The site on 3,4-dihydroxy-2-butanone 4-phosphate synthase from Basidiomycota posed a mixed chemical problem. Loops rich in proline presented nonpolar rings and exposed backbone, while neighbouring helices carried long, charged side chains, mostly arginines. A binder had to cover the nonpolar surface without leaving polar groups stripped of water and short of partners.

The target sequence was: MSTSTSARTKKAPTRVRNTSAGHGHGATPPASTTSSSSATALATASASASASASSAPSTQGAEEHWQLDSIEDALVDIRRGEFVVVVDDMDRENEGDLIIAAHNISTEQMAWLIRHSSGYICICLPAQRLEELDIKMMVEDNQDKNKTAYTVTVDYRHGTTTGISAHDRALTAVKLTDPSSTAADFSRPGHLVPLRAVDGGVLARKGHTEASIDLCRLAGLPPAGIICELVKADDPMGSMARRDDCFKFARDWGLKMISIEQIEQYRKQKGL

The starting binder was a 112-residue nanobody (VHH): EVQLVESGGGLVQAGGSLRLSCVASGITIENIIMAWYRQPPGNERDWVATIAGDDTHYADSVKGRFTVSRDNAKNTLYLQMNSLEPEDTATYYCWDTEHWIWGQGTLVTVSS

Here is the predicted structure of the unmutated complex.
Amino acid sequence: MSTSTSARTKKAPTRVRNTSAGHGHGATPPASTTSSSSATALATASASASASASSAPSTQGAEEHWQLDSIEDALVDIRRGEFVVVVDDMDRENEGDLIIAAHNISTEQMAWLIRHSSGYICICLPAQRLEELDIKMMVEDNQDKNKTAYTVTVDYRHGTTTGISAHDRALTAVKLTDPSSTAADFSRPGHLVPLRAVDGGVLARKGHTEASIDLCRLAGLPPAGIICELVKADDPMGSMARRDDCFKFARDWGLKMISIEQIEQYRKQKGL
Amino acid sequence: EVQLVESGGGLVQAGGSLRLSCVASGITIENIIMAWYRQPPGNERDWVATIAGDDTHYADSVKGRFTVSRDNAKNTLYLQMNSLEPEDTATYYCWDTEHWIWGQGTLVTVSS
Repeated sequence: MSTSTSARTKKAPTRVRNTSAGHGHGATPPASTTSSSSATALATASASASASASSAPSTQGAEEHWQLDSIEDALVDIRRGEFVVVVDDMDRENEGDLIIAAHNISTEQMAWLIRHSSGYICICLPAQRLEELDIKMMVEDNQDKNKTAYTVTVDYRHGTTTGISAHDRALTAVKLTDPSSTAADFSRPGHLVPLRAVDGGVLARKGHTEASIDLCRLAGLPPAGIICELVKADDPMGSMARRDDCFKFARDWGLKMISIEQIEQYRKQKGL
Repeated sequence: EVQLVESGGGLVQAGGSLRLSCVASGITIENIIMAWYRQPPGNERDWVATIAGDDTHYADSVKGRFTVSRDNAKNTLYLQMNSLEPEDTATYYCWDTEHWIWGQGTLVTVSS
């Protein structure tokens, strides 16, 4: 009877912060599930909300096995430079994105993101930052169904090659958040896709773009997030992950999972 | 015009204390998320502390030694730094996370 130990515990790469200072002799232990899941979460359990939403009989089982994590716990992970899974409403795209703060994403984290997502990796930035860097909208007439505000793609010019590798896209992301970068430091077009976030965040527009900005801002980080849609694991047709697939992914990789609605409610409740 | 102006830096011996100030103009800081960052010489800018409403958060390296606070009547953010160590040597910046606005920085040098 094999028991139990479903060696299911894959680990998403975590950011080991600031070890360059002489490496410090094990000053930074390798993170495995360094769980800041101090669990004492708030009981935001919107369980009550889900209960009302699930008056239809068909949704019972999935909800009993998965609860969304609290925003406070997700913010701990964002602050530490870890991924979270963020799902939107079933009425909108019914998709989940992997979201991570952009300012210190590593090559290893970008490579992992490339393997587990649609690969159309975007960096969400405030309009002010895009203006400072002279990064313009991709097209004059936005025909995207959700009106996602794609800009011209960019590559950081220094220390990169073609711009497409995990190294090059991670470096481009970090440099887009670096206050010393100037417009001349980026070539256009490139291989990382900036998105212009609407001012006001998820209270103004309930998209993953705005959610990533809000998570970074609420964590006290530069308000810039890397996002990309999860794909359904092991699907030979490459279909998109739905909410249930996102729950499974988050469990399998030890990630927090939250919704855009939770971020909206958290902001309203905190007045932030 | 939103501006953030840091002050209070200087030279201090290890074990000493300093209080940094960040005076804001053009915005009211009472209801926004503000943060302190520092940039050690030759290194990238690191997060130090955040104040959001009544809540405060700190990097592990400064927890228990540094305290962020604000005075809404003076529209000023503070960073009280105690038990300073040489690795705290850096230029310190205040940051308005909602408007992507940095101050010009104030240098803190901690001598051994």

Nothing was measured in a laboratory; every structure and every effect was a computed prediction. Residues were numbered sequentially along each chain, without an antibody numbering scheme. A script chose the substitutions, and each design was built on and compared with the best so far, called the reference.

## Design 1: positions 28, 55 and 99

T28→P/D55→T/H99→N was predicted to be harmless. In CDR2, D55 had formed a salt bridge with target K270 while lying near the like charge of target E72. Neutral threonine removed both attraction and repulsion, which may have offset each other. Position 28 in CDR1 made no lasting contact, and position 99 in CDR3 only grazed target Q128, before and after. The starting nanobody remained the reference.

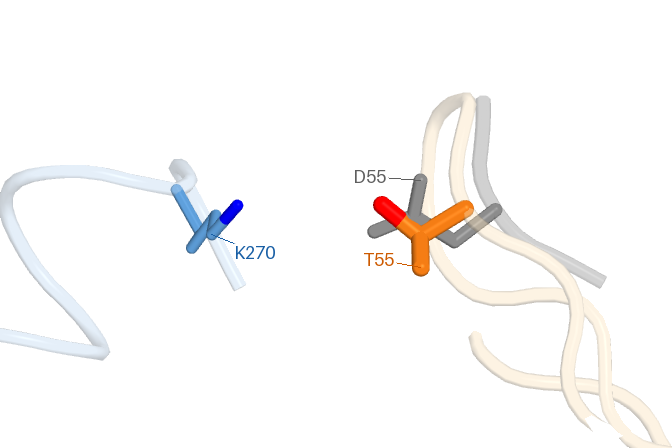
D55→T beside target K270, with the old side chain in gray, the new one in orange and the target in blue. Here and below, any dashes link polar atoms that lie close in one sampled model; the text follows the consensus of the predictions, so the two can differ.

## Design 2: position 95

W95→R gave a poorer predicted binder and was discarded. The CDR3 tryptophan had rested against target P222 and P223, whereas the arginine variant could not be placed with confidence. Aromatic faces stack well on proline rings, and a flexible, charged chain was probably a poor replacement.

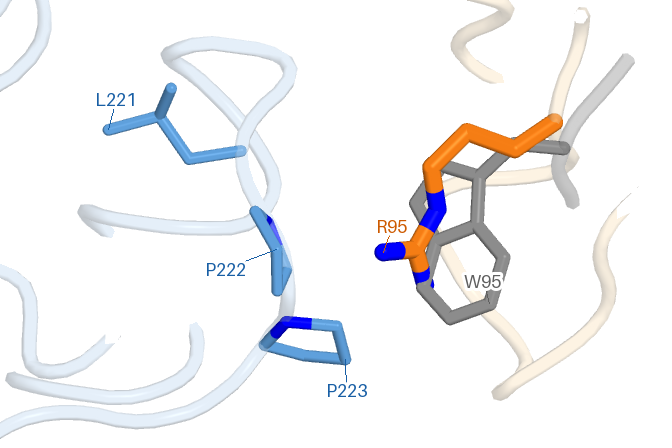
W95→R with target L221, P222 and P223.

## Design 3: position 33

I33→W was predicted to be harmful. In CDR1, isoleucine had packed against target R217 and L218; with tryptophan, no reliable binding arrangement emerged. Since both residues are hydrophobic, the bulk of the indole was the likelier difficulty. I33 was retained.

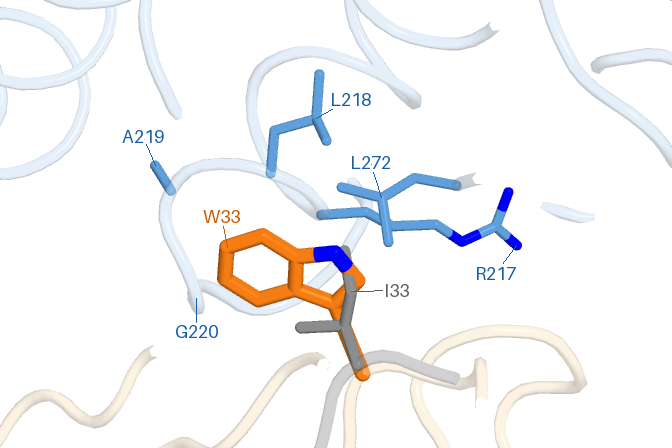
I33→W with target residues R217 to G220 and L272.

## Design 4: position 28

On its own, T28→P was predicted to be harmless and was not adopted. Neither residue engaged the target steadily. Elsewhere, binder A35 and Y37 gained packing against target G220 and L221, respectively, and binder T50 hydrogen-bonded to the backbone of target A219, but these additions brought no evident advantage.

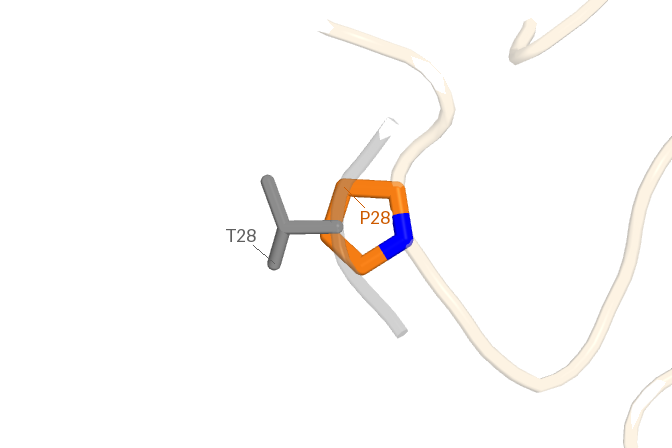
T28→P, with no target residue near enough to be drawn.

## Design 5: position 98

E98→D produced a better predicted binder, which became the reference. The CDR3 glutamate had both packed against target R217 and formed a salt bridge with it; aspartate, one methylene shorter, kept only the bridge. Binder W47 now met target L221, while binder T50 and H57 gained hydrogen bonds to the target's A219 backbone and R79, respectively. The shorter acid may have let the surrounding surfaces settle together.

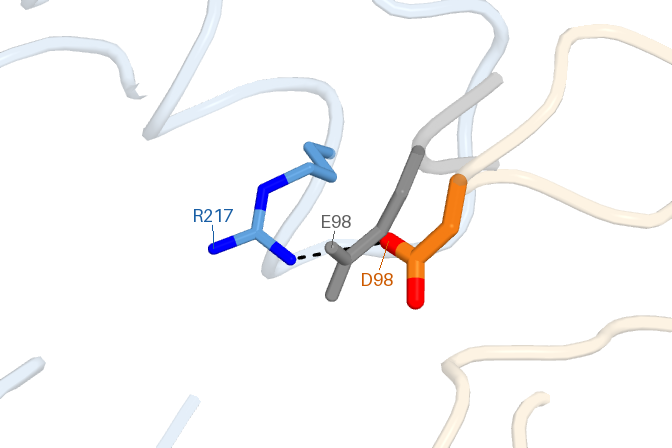
E98→D beside target R217.

## Design 6: positions 55, 95 and 99

D55→T/W95→F/H99→N was predicted to be very helpful, and all three substitutions were carried forward. In the reference, W95 had hydrogen-bonded to the backbone of target G220 and covered target L221, P222 and P223. The smaller phenylalanine kept only P222. T55 gave up the salt bridge to target K270 along with the repulsion from E72, and N99 lost a backbone hydrogen bond to target Q128. The nanobody shifted, its W100 reaching target L125 as its W47 left L221.

Contacts alone did not explain so large a gain. Because the changes at 55 and 99 had been neutral in design 1, the smaller ring plausibly allowed a better fit, but no design isolated it.

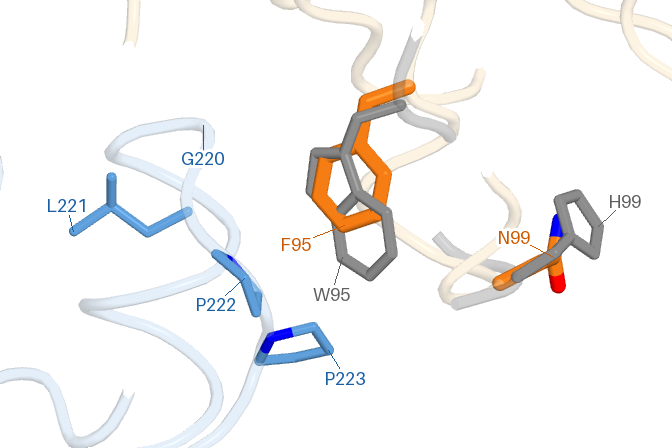
W95→F/H99→N with target residues G220 to P223.

## Design 7: positions 33, 55 and 95

With I33→S/T55→P/F95→I, the nanobody was a far poorer predicted binder, and the reference stood. No dependable complex was obtained. Serine could have forfeited the packing of I33 against target R217 and L218, isoleucine removed the aromatic face offered to target P222, and proline might have distorted CDR2, where T55 had only brushed target E72 and K270. These effects could not be separated.

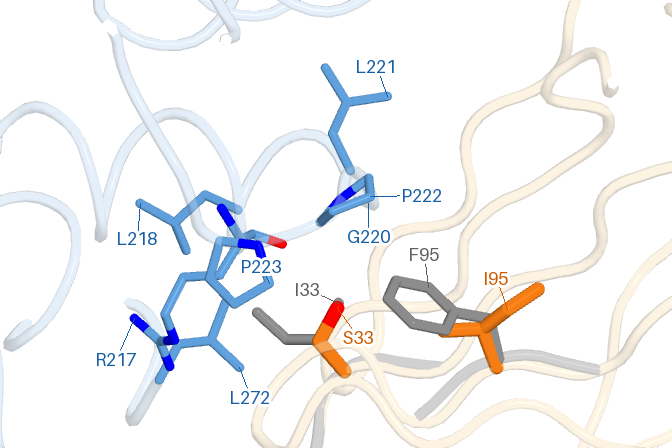
I33→S/F95→I laid onto the reference pose, with target residues including R217, L218 and P222.

## Design 8: positions 95, 98 and 100

F95→W/D98→N/W100→F, all in CDR3, was predicted to be very harmful and was rejected. Tryptophan at 95 still met target P222, but asparagine reduced the salt bridge with target R217 to a hydrogen bond. F100 kept most of the partners of W100 yet fell short of target L125. The pose moved, and binder H57 lost its hydrogen bond to target R79. Lost charge pairing, a smaller ring at 100 and renewed bulk at 95 could each have contributed.

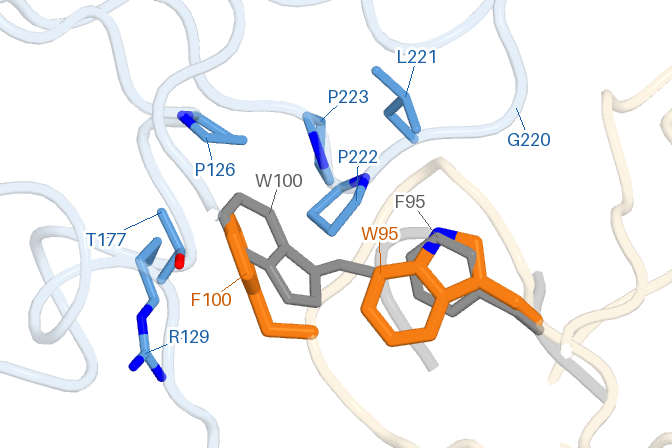
F95→W/W100→F with target residues including P126, R129, T177, P222 and P223.

## Design 9: positions 33, 55 and 97

I33→R/T55→R/T97→A made a much poorer predicted binder and was set aside. Its position on the target was uncertain, leaving only the old contacts as a guide. I33 had lain against target R217 and T55 near target K270, so both arginines risked charge repulsion. Alanine also trimmed a CDR3 side chain that had packed against target R217 and G220.

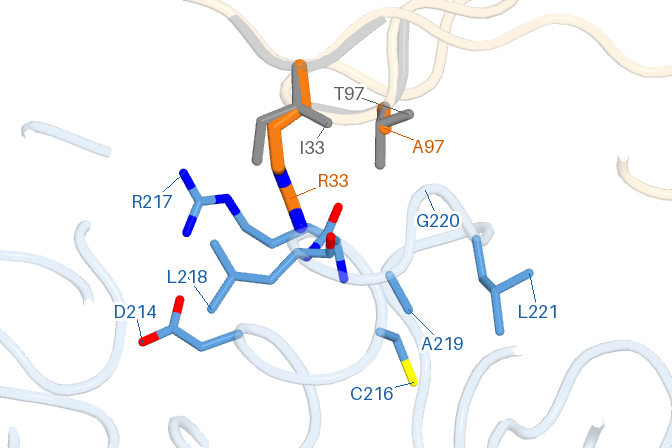
I33→R/T97→A laid onto the reference pose, with target D214 and residues C216 to L221.

## Design 10: position 98

The reversal D98→E was predicted to be harmless, and the reference kept aspartate. The salt bridge with target R217 survived. Binder A35 and F95 gained packing on target G220 and L221, respectively, while binder H57 lost its hydrogen bond to target R79. The earlier preference for the shorter acid therefore seemed to depend on the surrounding sequence.

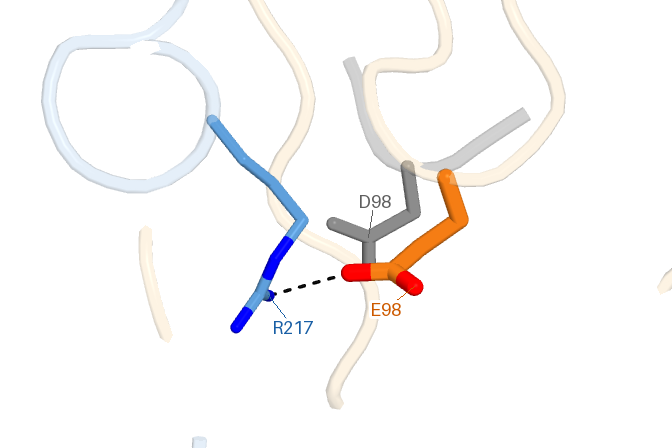
D98→E beside target R217.

## Design 11: position 29

I29→F gave neither a better nor a poorer predicted binder and was not retained. This CDR1 position had no persistent target contact with either side chain, which probably explained why it tolerated an aromatic ring when position 33 had not.

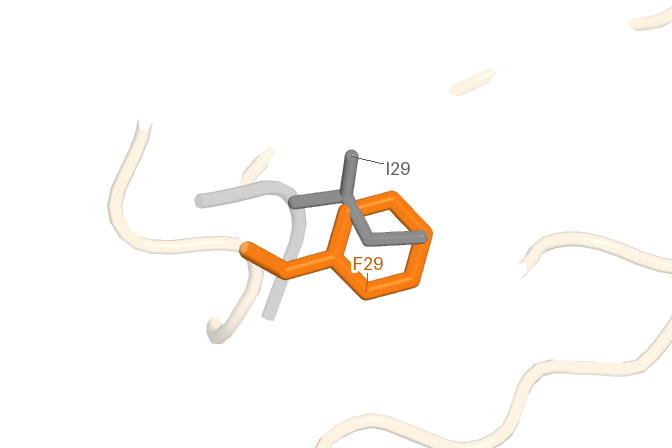
I29→F, with no target residue within drawing range.

## Design 12: positions 33, 35 and 98

I33→G/A35→S/D98→L was predicted to be severely harmful, leaving the reference unchanged. The variant found no convincing placement. Glycine removed the side chain that had covered target R217 and L218, and leucine could not pair with the charge of R217, so that arginine presumably lost two partners at once. A35 in CDR1 had only skimmed target G220, although a cost from serine could not be excluded.

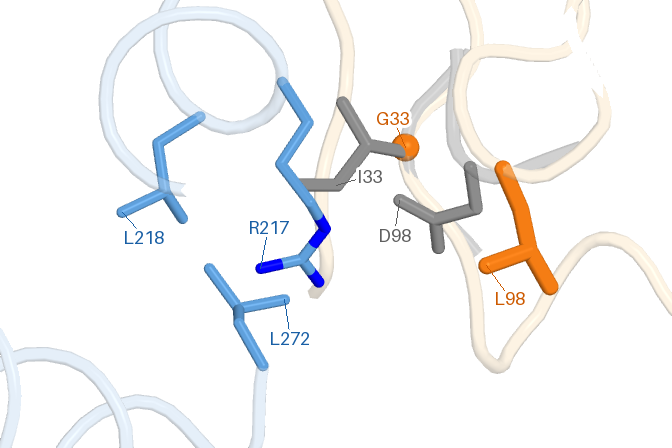
I33→G/D98→L laid onto the reference pose, with target R217, L218 and L272.

## Design 13: positions 30, 57 and 97

E30→D/H57→N/T97→V was predicted to be helpful and supplied the new reference. Position 30 in CDR1 still lacked a steady contact. In CDR2, N57 kept the packing against target R79 but lost the histidine's hydrogen bonds to target E72 and R79. V97 met target R217 and G220 as threonine had, and the pose shifted. Exchanging a hydroxyl for a methyl may have made position 97 easier to bury, but the gain could be assigned only to the three substitutions together.

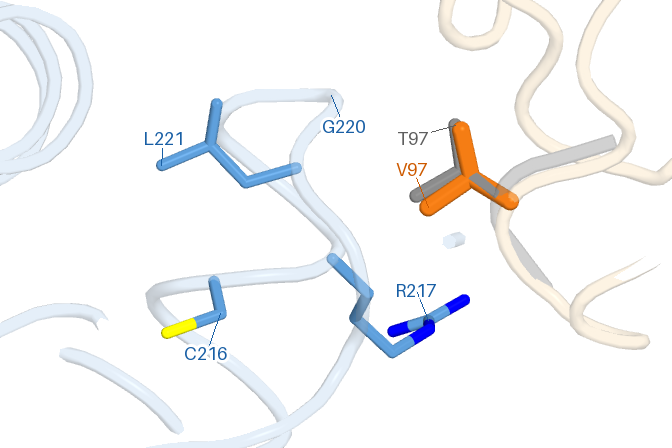
T97→V with target C216, R217, G220 and L221.

## Design 14: position 100

W100→Y yielded a far poorer predicted binder, so tryptophan stayed. Its indole had contacted target L125, P126, R129, T177, P222, P223 and A224, bridging separate stretches of the chain. Tyrosine retained only R129, P222 and P223. A single ring with a polar hydroxyl apparently could not fill the same space.

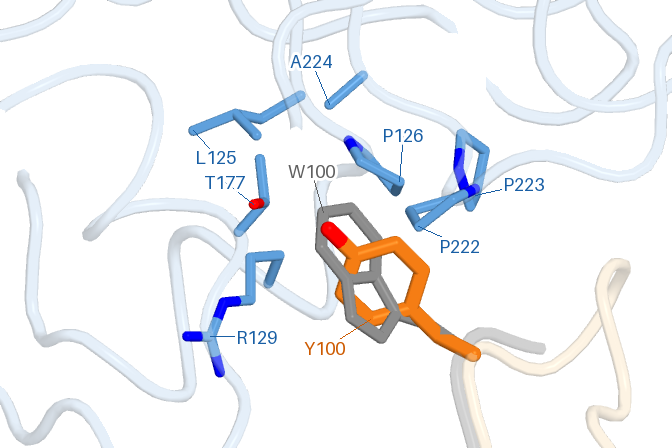
W100→Y with target L125, P126, R129, T177 and residues P222 to A224.

## Design 15: position 57

N57→S was predicted to be harmless and was not carried forward. Asparagine had packed against target R79, which the shorter serine scarcely reached, suggesting that this contact contributed little.

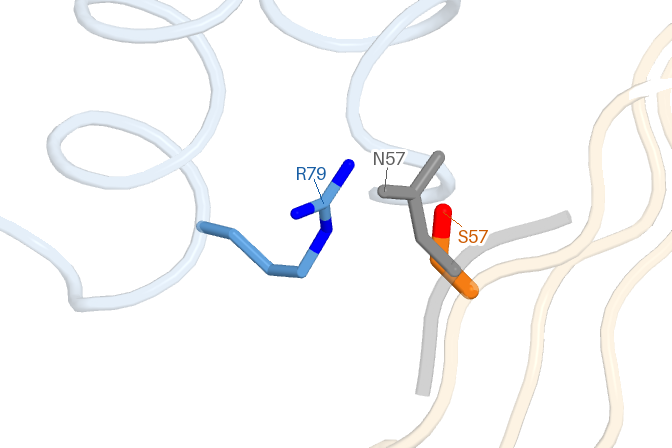
N57→S beside target R79.

## What the predictions favored

Design 13 was the best overall and a far better predicted binder than the starting nanobody, from which it differed by E30→D/D55→T/H57→N/W95→F/T97→V/E98→D/H99→N.

Its sequence was: EVQLVESGGGLVQAGGSLRLSCVASGITIDNIIMAWYRQPPGNERDWVATIAGDTTNYADSVKGRFTVSRDNAKNTLYLQMNSLEPEDTATYYCFDVDNWIWGQGTLVTVSS

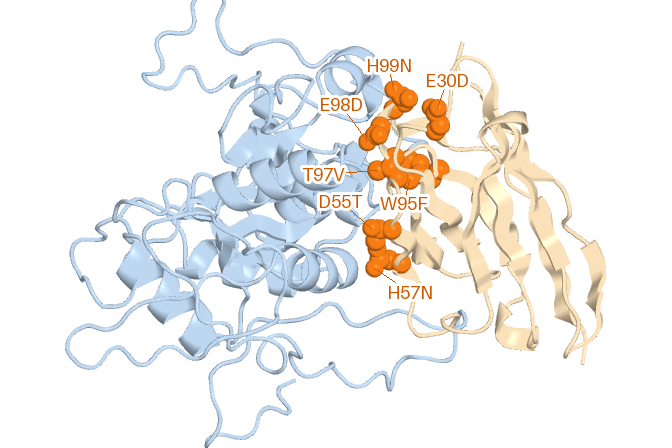
The final complex, with the target in pale blue, the binder in pale orange and side chains that differ from the start as orange spheres.

The framework supported this modelled interface. Binder Y37 hydrogen-bonded to the backbone of target G220, binder W47 and W102 rested on target R79 and P179, and binder E44 and D46 formed salt bridges with target R15 and R17. None of these positions was varied, so their importance remained untested.

The predictions favored a binder that covered the target's prolines with aromatic rings and met its R217 with both nonpolar packing and a negative charge. On the binder, this meant tryptophan at 100, an aromatic residue at 95 (phenylalanine in the best designs), isoleucine at 33 and either acid at 98. Valine at 97 and threonine at 55 belonged to helpful combinations, while positions 28, 29 and 57 tolerated the single substitutions tried. The clearest things to avoid were tyrosine at 100, arginine at 95 and tryptophan at 33. Combined substitutions also argued, less directly, against phenylalanine at 100, a very small or positively charged residue at 33, and loss of the negative charge at 98.